# Tuning a nanobody against a bacterial MoaD/ThiS protein

The target is a bacterial member of the MoaD/ThiS family, small sulfur carriers with a ubiquitin-like fold. The site spans a β-strand, a neighboring helix and the adjoining loops. The binder is a 116-residue nanobody.

Target sequence: MEVNLTIHGPIAGQVLRLNTSVQLQEQSTLAQLLKAARPQIGTDLSALLRKGSEHPVILLCGEYLELPTALDHPLKEGDEIVILQGIGGG

Starting nanobody: QVQLQESGGGLVQAGGSLRLSCAASGNTISDYTVGWYRQAPGKEREFVAGIEGDIKLYADSVKGRFTISRDNAKNTVYLQMNSLKPEDTAVYYCAAFDDDTDKLYWGQGTQVTVSS

Here is the predicted structure of the unmutated complex.
């Protein structure tokens, strides 16, 4: 199945601007996607989000997901994942 | 410690195809997140494609033209490059990310030159 990952803004100590198509298995989770994206992100963002080191906004098809539970959220065909810097934290 | 060696680069005309190989030794490549990167003269190294388990990622500039794959029996990751353009000209590198040590291991690179 295919999903799209967009990350924009300062996250994990760097400014990220990426939009990536991801091919993955049914029932893959957001955490698995973020771990696989290490070659593009430069770090395992799922590990940082699970520790509570970062508090970005996570949108799945436009709907807000709360951390850390968002990391275990299963993905499905055509999902659009958008990760943005946290506005309220700033 | 894993060691990576790229091969398969060369000179090809625009519209042509090449397959790059990233052969691993010293450890099992399927235990790593593997990325392909490229660096053109005077530019920064950029991400091309990545693979972890069965999950594959592609930069927008190569989506639909390049395919990443892994052959566990040969301990090798491949990058199939189709519909090549002159702007794909670069040195291509593979890299492996070790989950346990947070270490990143690079190959030495293979030159791809696409002429018009």
């Amino acid at each position: 199945m295919e999903v799209n990952l967009t990350i924009h803004g300062p996250i994990a100590g760097q400014v990220l601007r990426l939009n990536t198509s991801v091919q993955l298995q049914e029932q893959s989770t957001l955490a698995q996607l973020l771990k696989a994206a290490r070659p593009q992100i430069g770090t395992d963002l799922s590990a940082l989000l699970r520790k509570g080191s970062e508090h970005p906004v996570i949108l799945l098809c436009g709907e807000y997901l709360e951390l850390p539970t968002a990391l275990d959220h299963p993905l499905k065909e055509g999902d659009e994942i958008v990760i943005l810097q946290g506005i309220g934290g700033g | 410690q894993v060691q990576l060696q790229e091969s398969g680069g060369g000179l090809v005309q625009a519209g042509g195809s090449l397959r790059l190989s990233c052969a691993a030794s010293g450890n099992t490549i399927s235990d790593y997140t593997v990325g392909w990167y490229r660096q053109a003269p005077g530019k920064e190294r950029e991400f091309v494609a990545g693979i972890e388990g069965d999950i594959k990622l592609y930069a927008d500039s190569v989506k639909g033209r390049f395919t990443i794959s892994r052959d566990n029996a040969k301990n090798t990751v491949y990058l199939q490059m189709n519909s090549l353009k002159p702007e794909d000209t670069a040195v291509y590198y593979c890299a492996a990310f070790d989950d346990d040590t947070d270490k990143l291991y690079w190959g030495q690179g293979t030159q791809v030159t696409v002429s018009s």

Numbering is sequential along each chain and follows no antibody scheme. All structures and outcomes come from computational prediction, and none is measured. Each variant is compared with the template, the best design up to that point.

## Gly53→Asp/Lys56→Leu

Once Gly53→Asp/Lys56→Leu is introduced in CDR2, the nanobody becomes a weaker binder in the model. Position 53 makes no lasting contact either way. Leu56 keeps lysine's backbone hydrogen bond to the target's Gln23 and also leans against that residue. The contacts don't explain the decline.

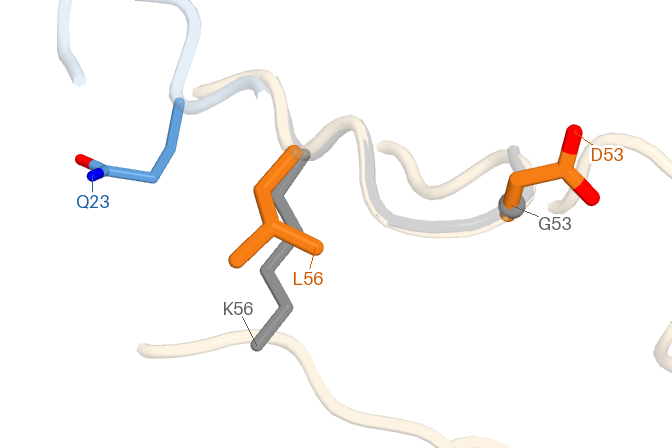
Gly53→Asp/Lys56→Leu near the target's Gln23, with old side chains gray, new ones orange and target residues blue. The close-ups each come from a single predicted structure, whose polar contacts are dashed; the text goes by what most predictions agree on, which may be fewer bonds.

## Gly35→Arg/Asp98→Ser

By the model's reckoning, the Gly35→Arg/Asp98→Ser variant binds far more weakly than the template, and it cannot be placed reliably. Gly35 in CDR1 only grazes the target's Pro39, as Asp98 in CDR3 does its Arg38. Arginine may be too large for glycine's spot.

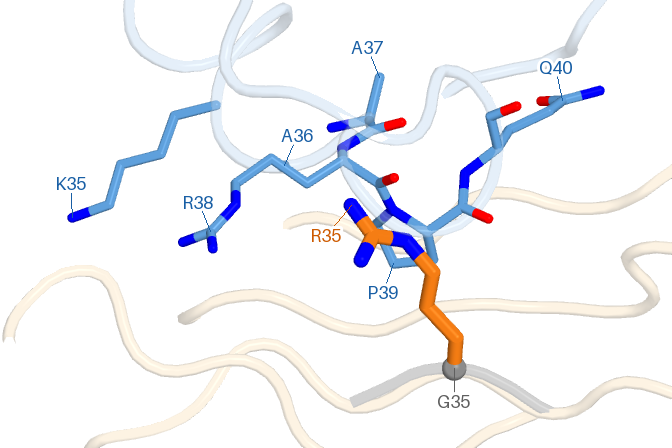
Gly35→Arg laid onto the template's pose, near target residues Lys35 to Gln40.

## Asp54→Pro/Phe97→Trp

Engineered into the template, Asp54→Pro/Phe97→Trp roughly preserves predicted binding. Pro54 still touches the target's Gln25 but gives up aspartate's hydrogen bond. In CDR3, Trp97 covers the target's Arg38 and Pro39 as phenylalanine does, and also reaches Gly42. A larger ring appears to fit, though we keep the template.

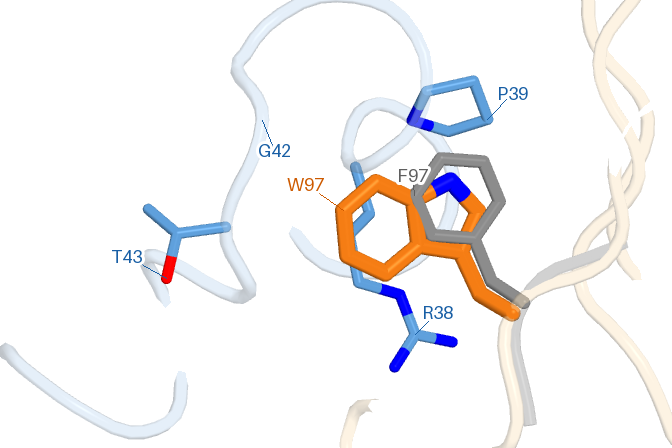
Phe97→Trp beside the target's Arg38, Pro39, Gly42 and Thr43.

## Tyr58→Thr/Asp99→Trp

With Tyr58→Thr/Asp99→Trp, predicted affinity falls steeply, and no dependable complex emerges. In the template, Tyr58 pairs its backbone with the target's Ser21, while Asp99 forms salt bridges to its Lys35 and Arg38. Uncharged tryptophan cannot replace those bridges, a plausible cause.

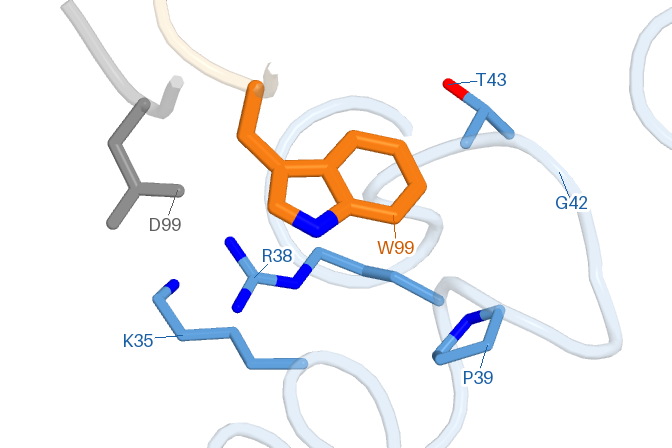
Asp99→Trp with the target's Lys35, Arg38 and Pro39.

## Gly35→Asp/Asp54→Asn

Once Gly35→Asp/Asp54→Asn is in place, predicted binding is much weaker and the pose uncertain. Asparagine could in principle keep Asp54's hydrogen bond to the target's Gln25. Suspicion therefore falls on the binder's position 35, where side chains of either charge may crowd the approach to the target's Pro39.

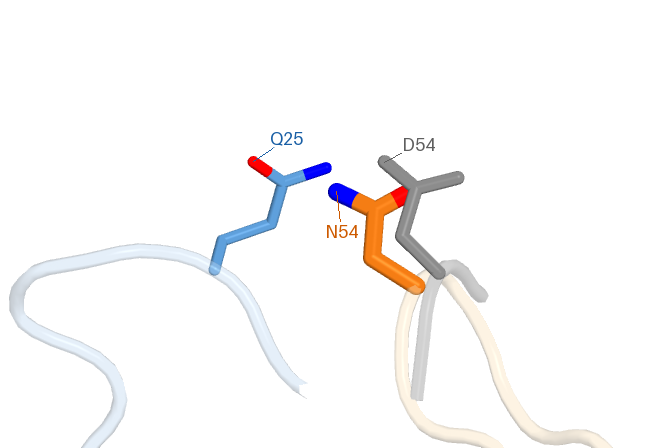
Asp54→Asn laid onto the template's pose, beside the target's Gln25.

## Leu57→Met/Asp102→Phe

The model rates Leu57→Met/Asp102→Phe far below the template and finds no convincing pose. Leu57 in CDR2 nestles between the target's strand (Thr20, Val22) and helix (Ala36, Ala37), while Asp102 in CDR3 only brushes its Arg38. Flexible methionine may fill that hydrophobic groove less well, but either mutation could be responsible.

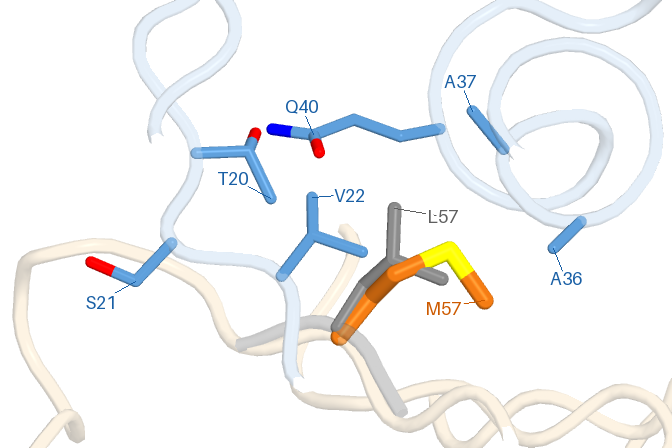
Leu57→Met laid onto the template's pose, among the target's Thr20, Val22, Ala36 and Ala37.

## Thr33→Ala/Asp102→Tyr

Built into the template, Thr33→Ala/Asp102→Tyr tightens predicted binding. Ala33 in CDR1 touches the target's Pro39 more lightly than threonine does, and Tyr102 skims its Gly42–Asp44 stretch. Elsewhere, the binder's Glu52 gains a salt bridge to the target's Arg38, and framework Tyr37 switches its hydrogen bond from the target's Pro39 to Gln40. The benefit may come from this resettling. This variant becomes the template.

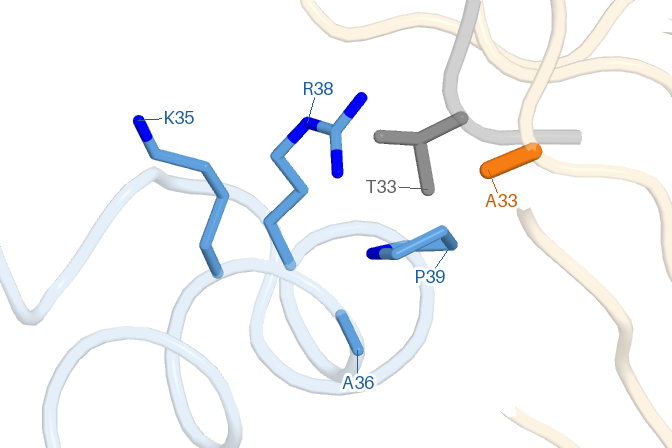
Thr33→Ala near the target's Ala36, Arg38 and Pro39.

## Asp54→Tyr/Leu57→Pro

For Asp54→Tyr/Leu57→Pro, the prediction is a large loss of affinity. Tyr54 rests against the target's Gln25 without aspartate's hydrogen bond. Pro57 retains leucine's contact with the target's Val22 but loses Ala37. Proline may also distort a segment whose backbone pairs with the target's strand.

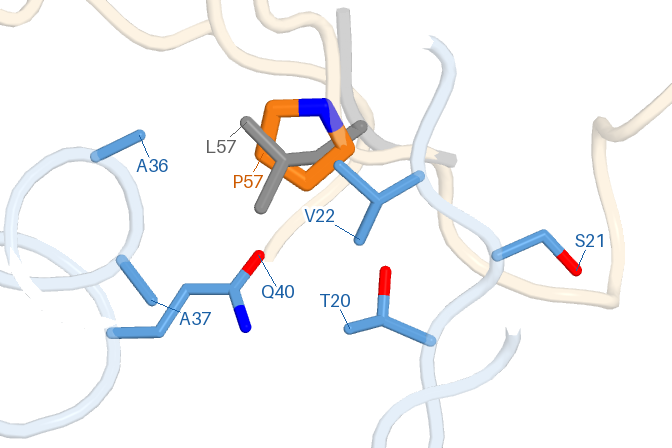
Leu57→Pro near the target's Val22, Ala36 and Ala37.

## Leu57→Trp/Phe97→Leu

Once Leu57→Trp/Phe97→Leu is made, the nanobody is expected to bind far more weakly, with no trustworthy pose. Tryptophan may overfill leucine's place by the target's Val22 and Ala37, while Leu97 lacks the flat ring that lies over its Arg38 and Pro39.

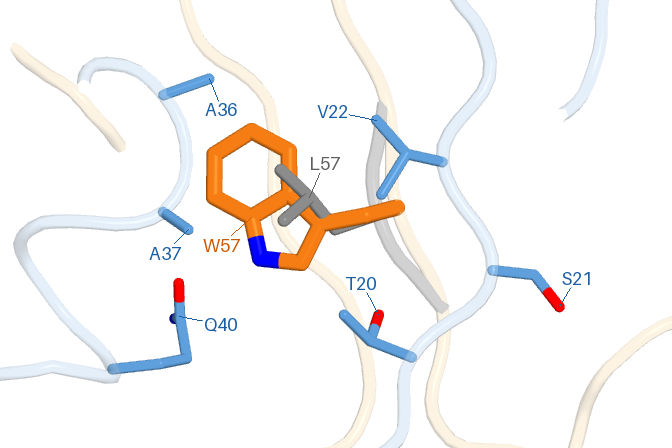
Leu57→Trp laid onto the template's pose, near the target's Val22 and Ala37.

## Tyr58→Thr/Asp99→Gln

As the model sees it, Tyr58→Thr/Asp99→Gln binds much less well than the template, and its placement is unresolved. Tyr58's backbone bonds to the target's Thr20 and Ser21, and Asp99 pairs with its Arg38. Neutral glutamine cannot form that salt bridge. However, both Asp99 replacements come with Thr58, so their costs cannot be separated.

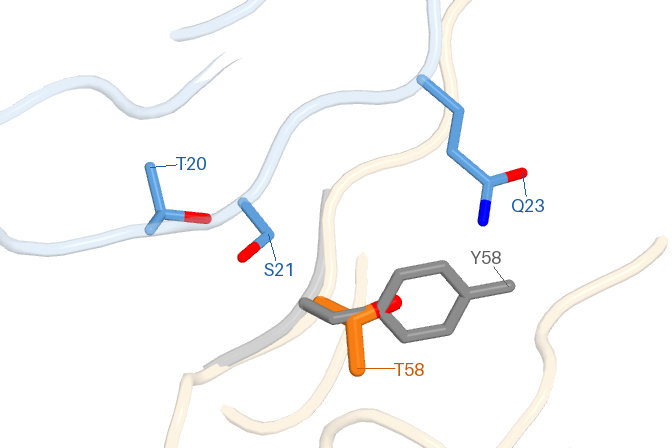
Tyr58→Thr laid onto the template's pose, beside the target's Thr20, Ser21 and Gln23.

## Tyr58→Asp/Phe97→Asp

Introduced into the template, Tyr58→Asp/Phe97→Asp sharply loosens predicted binding and leaves the pose in doubt. Tyr58's hydrogen bonds use its backbone, which aspartate shares. Phe97's contact with the target's Arg38 and Pro39 relies on its side chain, so replacing that ring with a small acid is the likelier problem.

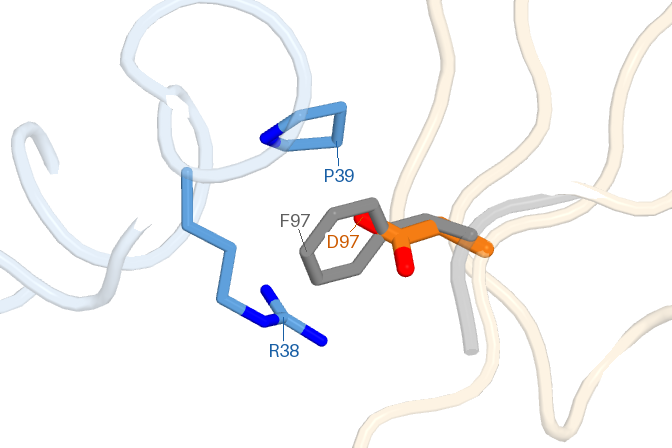
Phe97→Asp laid onto the template's pose, by the target's Arg38 and Pro39.

## Asp54→Thr/Tyr58→Asn

With Asp54→Thr/Tyr58→Asn, predicted affinity improves. Thr54 touches the target's Gln25 without aspartate's hydrogen bond, suggesting that bond is dispensable. Asn58 keeps the backbone pairing with the target's Ser21 and trades a bond to Thr20 for another to Ser21. Framework Tyr37 and Phe47 settle back onto the target's Pro39, which may help. Both mutations carry forward.

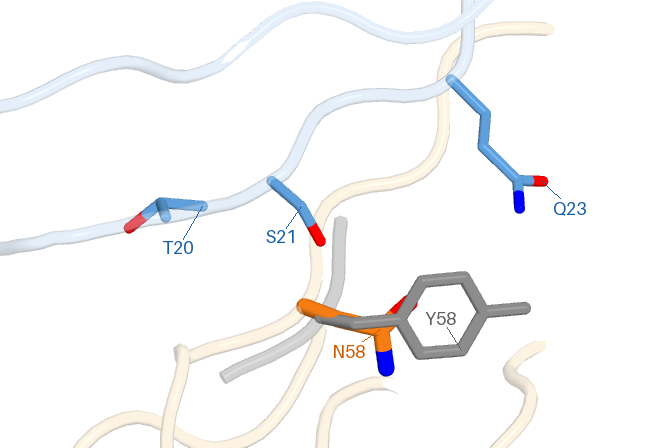
Tyr58→Asn beside the target's Thr20, Ser21 and Gln23.

## Ala33→Gly/Ala59→Gly

Once Ala33→Gly/Ala59→Gly is introduced, modelled binding weakens. Ala33 now sits against the target's Pro39, which glycine only grazes. In CDR2, Gly59 loses alanine's faint contact with the target's Asn19 and Thr20. Removing these methyl groups probably costs packing and makes the backbone floppier.

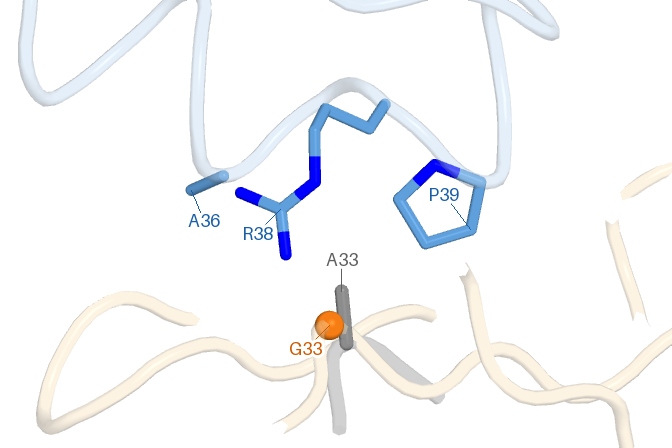
Ala33→Gly near the target's Ala36, Arg38 and Pro39.

## Glu52→Gln/Ile55→Leu

By the model's estimate, Glu52→Gln/Ile55→Leu binds far more weakly than the template, with no credible pose. Glutamine removes the charge behind Glu52's salt bridge to the target's Arg38. Leucine moves the branch point of Ile55, which fits against the target's Leu24, Gln32 and Ala36. Either CDR2 change could matter, conservative as they look.

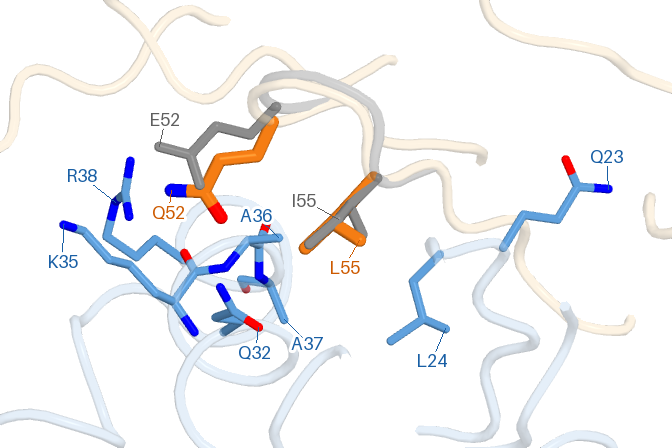
Glu52→Gln/Ile55→Leu laid onto the template's pose, near the target's Leu24, Gln32, Ala36 and Arg38.

## Leu57→Gln/Tyr102→Asn

Added to the template, Leu57→Gln/Tyr102→Asn leaves predicted binding about the same. Gln57 loses leucine's contacts with the target's Thr20, Ala36 and Ala37, but keeps Val22 and hydrogen-bonds to the Gln23 backbone. Asn102 turns tyrosine's glancing contact into hydrogen bonds with the target's Thr43 and Asp44. Polar gains may offset lost packing, and the template stays.

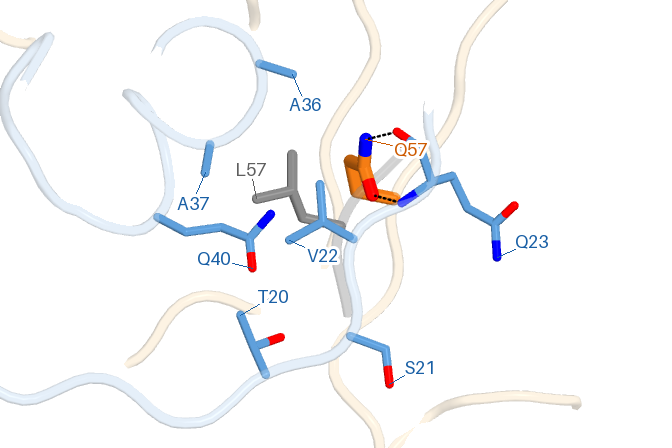
Leu57→Gln near the target's Val22, Gln23, Ala36 and Ala37.

## Ala59→Val/Tyr102→Asp

For Ala59→Val/Tyr102→Asp, the model predicts higher affinity. Val59 extends alanine's light contact with the target's Asn19 and Thr20 to Gln40. Asp102, the starting residue restored, now hydrogen-bonds to the target's Thr43, and framework Lys63 regains a bond to its Ser21. Neither mutation can take sole credit, and both join the template.

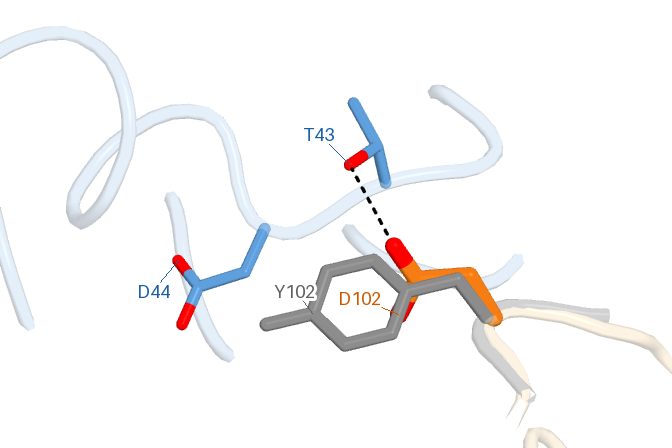
Tyr102→Asp beside the target's Thr43 and Asp44.

## Phe97→Arg/Leu104→Val

Once Phe97→Arg/Leu104→Val is introduced in CDR3, the nanobody becomes a weaker predicted binder. Arg97 keeps phenylalanine's contacts with the target's Arg38 and Gly42 but loses Pro39 and Thr43. The shorter Val104 also loses leucine's hold on that proline. Uncovering it probably hurts, as may placing a positive charge beside the target's Arg38.

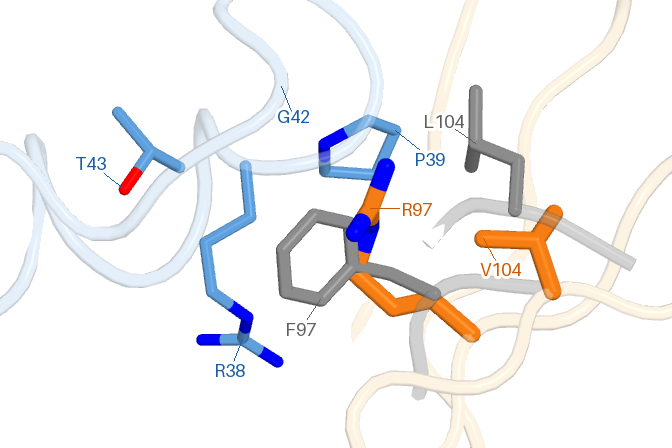
Phe97→Arg/Leu104→Val near the target's Arg38, Pro39, Gly42 and Thr43.

## The resulting design

The best design carries Thr33→Ala/Asp54→Thr/Tyr58→Asn/Ala59→Val. It is predicted to bind far better than the starting nanobody, and its interface is modelled with confidence.

Final sequence: QVQLQESGGGLVQAGGSLRLSCAASGNTISDYAVGWYRQAPGKEREFVAGIEGTIKLNVDSVKGRFTISRDNAKNTVYLQMNSLKPEDTAVYYCAAFDDDTDKLYWGQGTQVTVSS

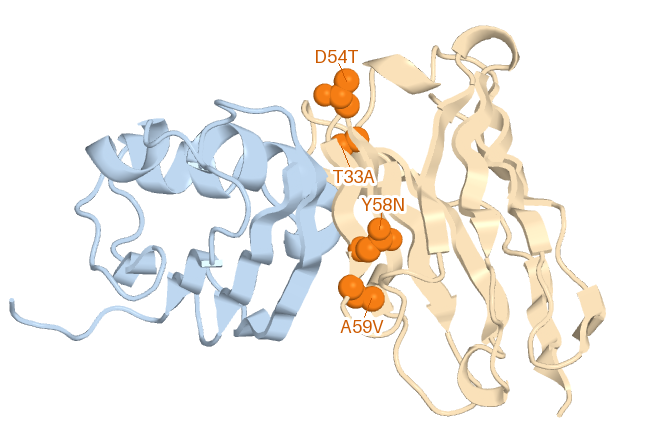
The final complex, with the target pale blue, the binder pale orange and side chains that differ from the start as orange spheres.

## What this target wants

The predictions favor a nonpolar collar around the target's Pro39, formed by the binder's Ala33, Tyr37, Phe47, Phe97 and Leu104, with an aromatic ring preferred at 97. They also favor acids at binder positions 52 and 99, facing the target's Arg38, and a small hydrogen-bonding residue at 102 for its Thr43.

In CDR2, the favored arrangement pairs the backbone of 56 and 58 with the target's Gln23 and Ser21, while Ile55 and Leu57 fill the space between strand and helix. Glutamine appears tolerable at 57, and threonine, asparagine and valine seem to suit 54, 58 and 59. Framework Asp60 and Lys63 add polar contacts to the target's Asn19, Ser21 and Glu2.

The predictions argue against charged side chains at binder position 35, proline or tryptophan at 57, glycine at 33 and 59, neutralizing 52 or 99, and removing the ring at 97. Because every variant changes two residues, each preference remains an inference.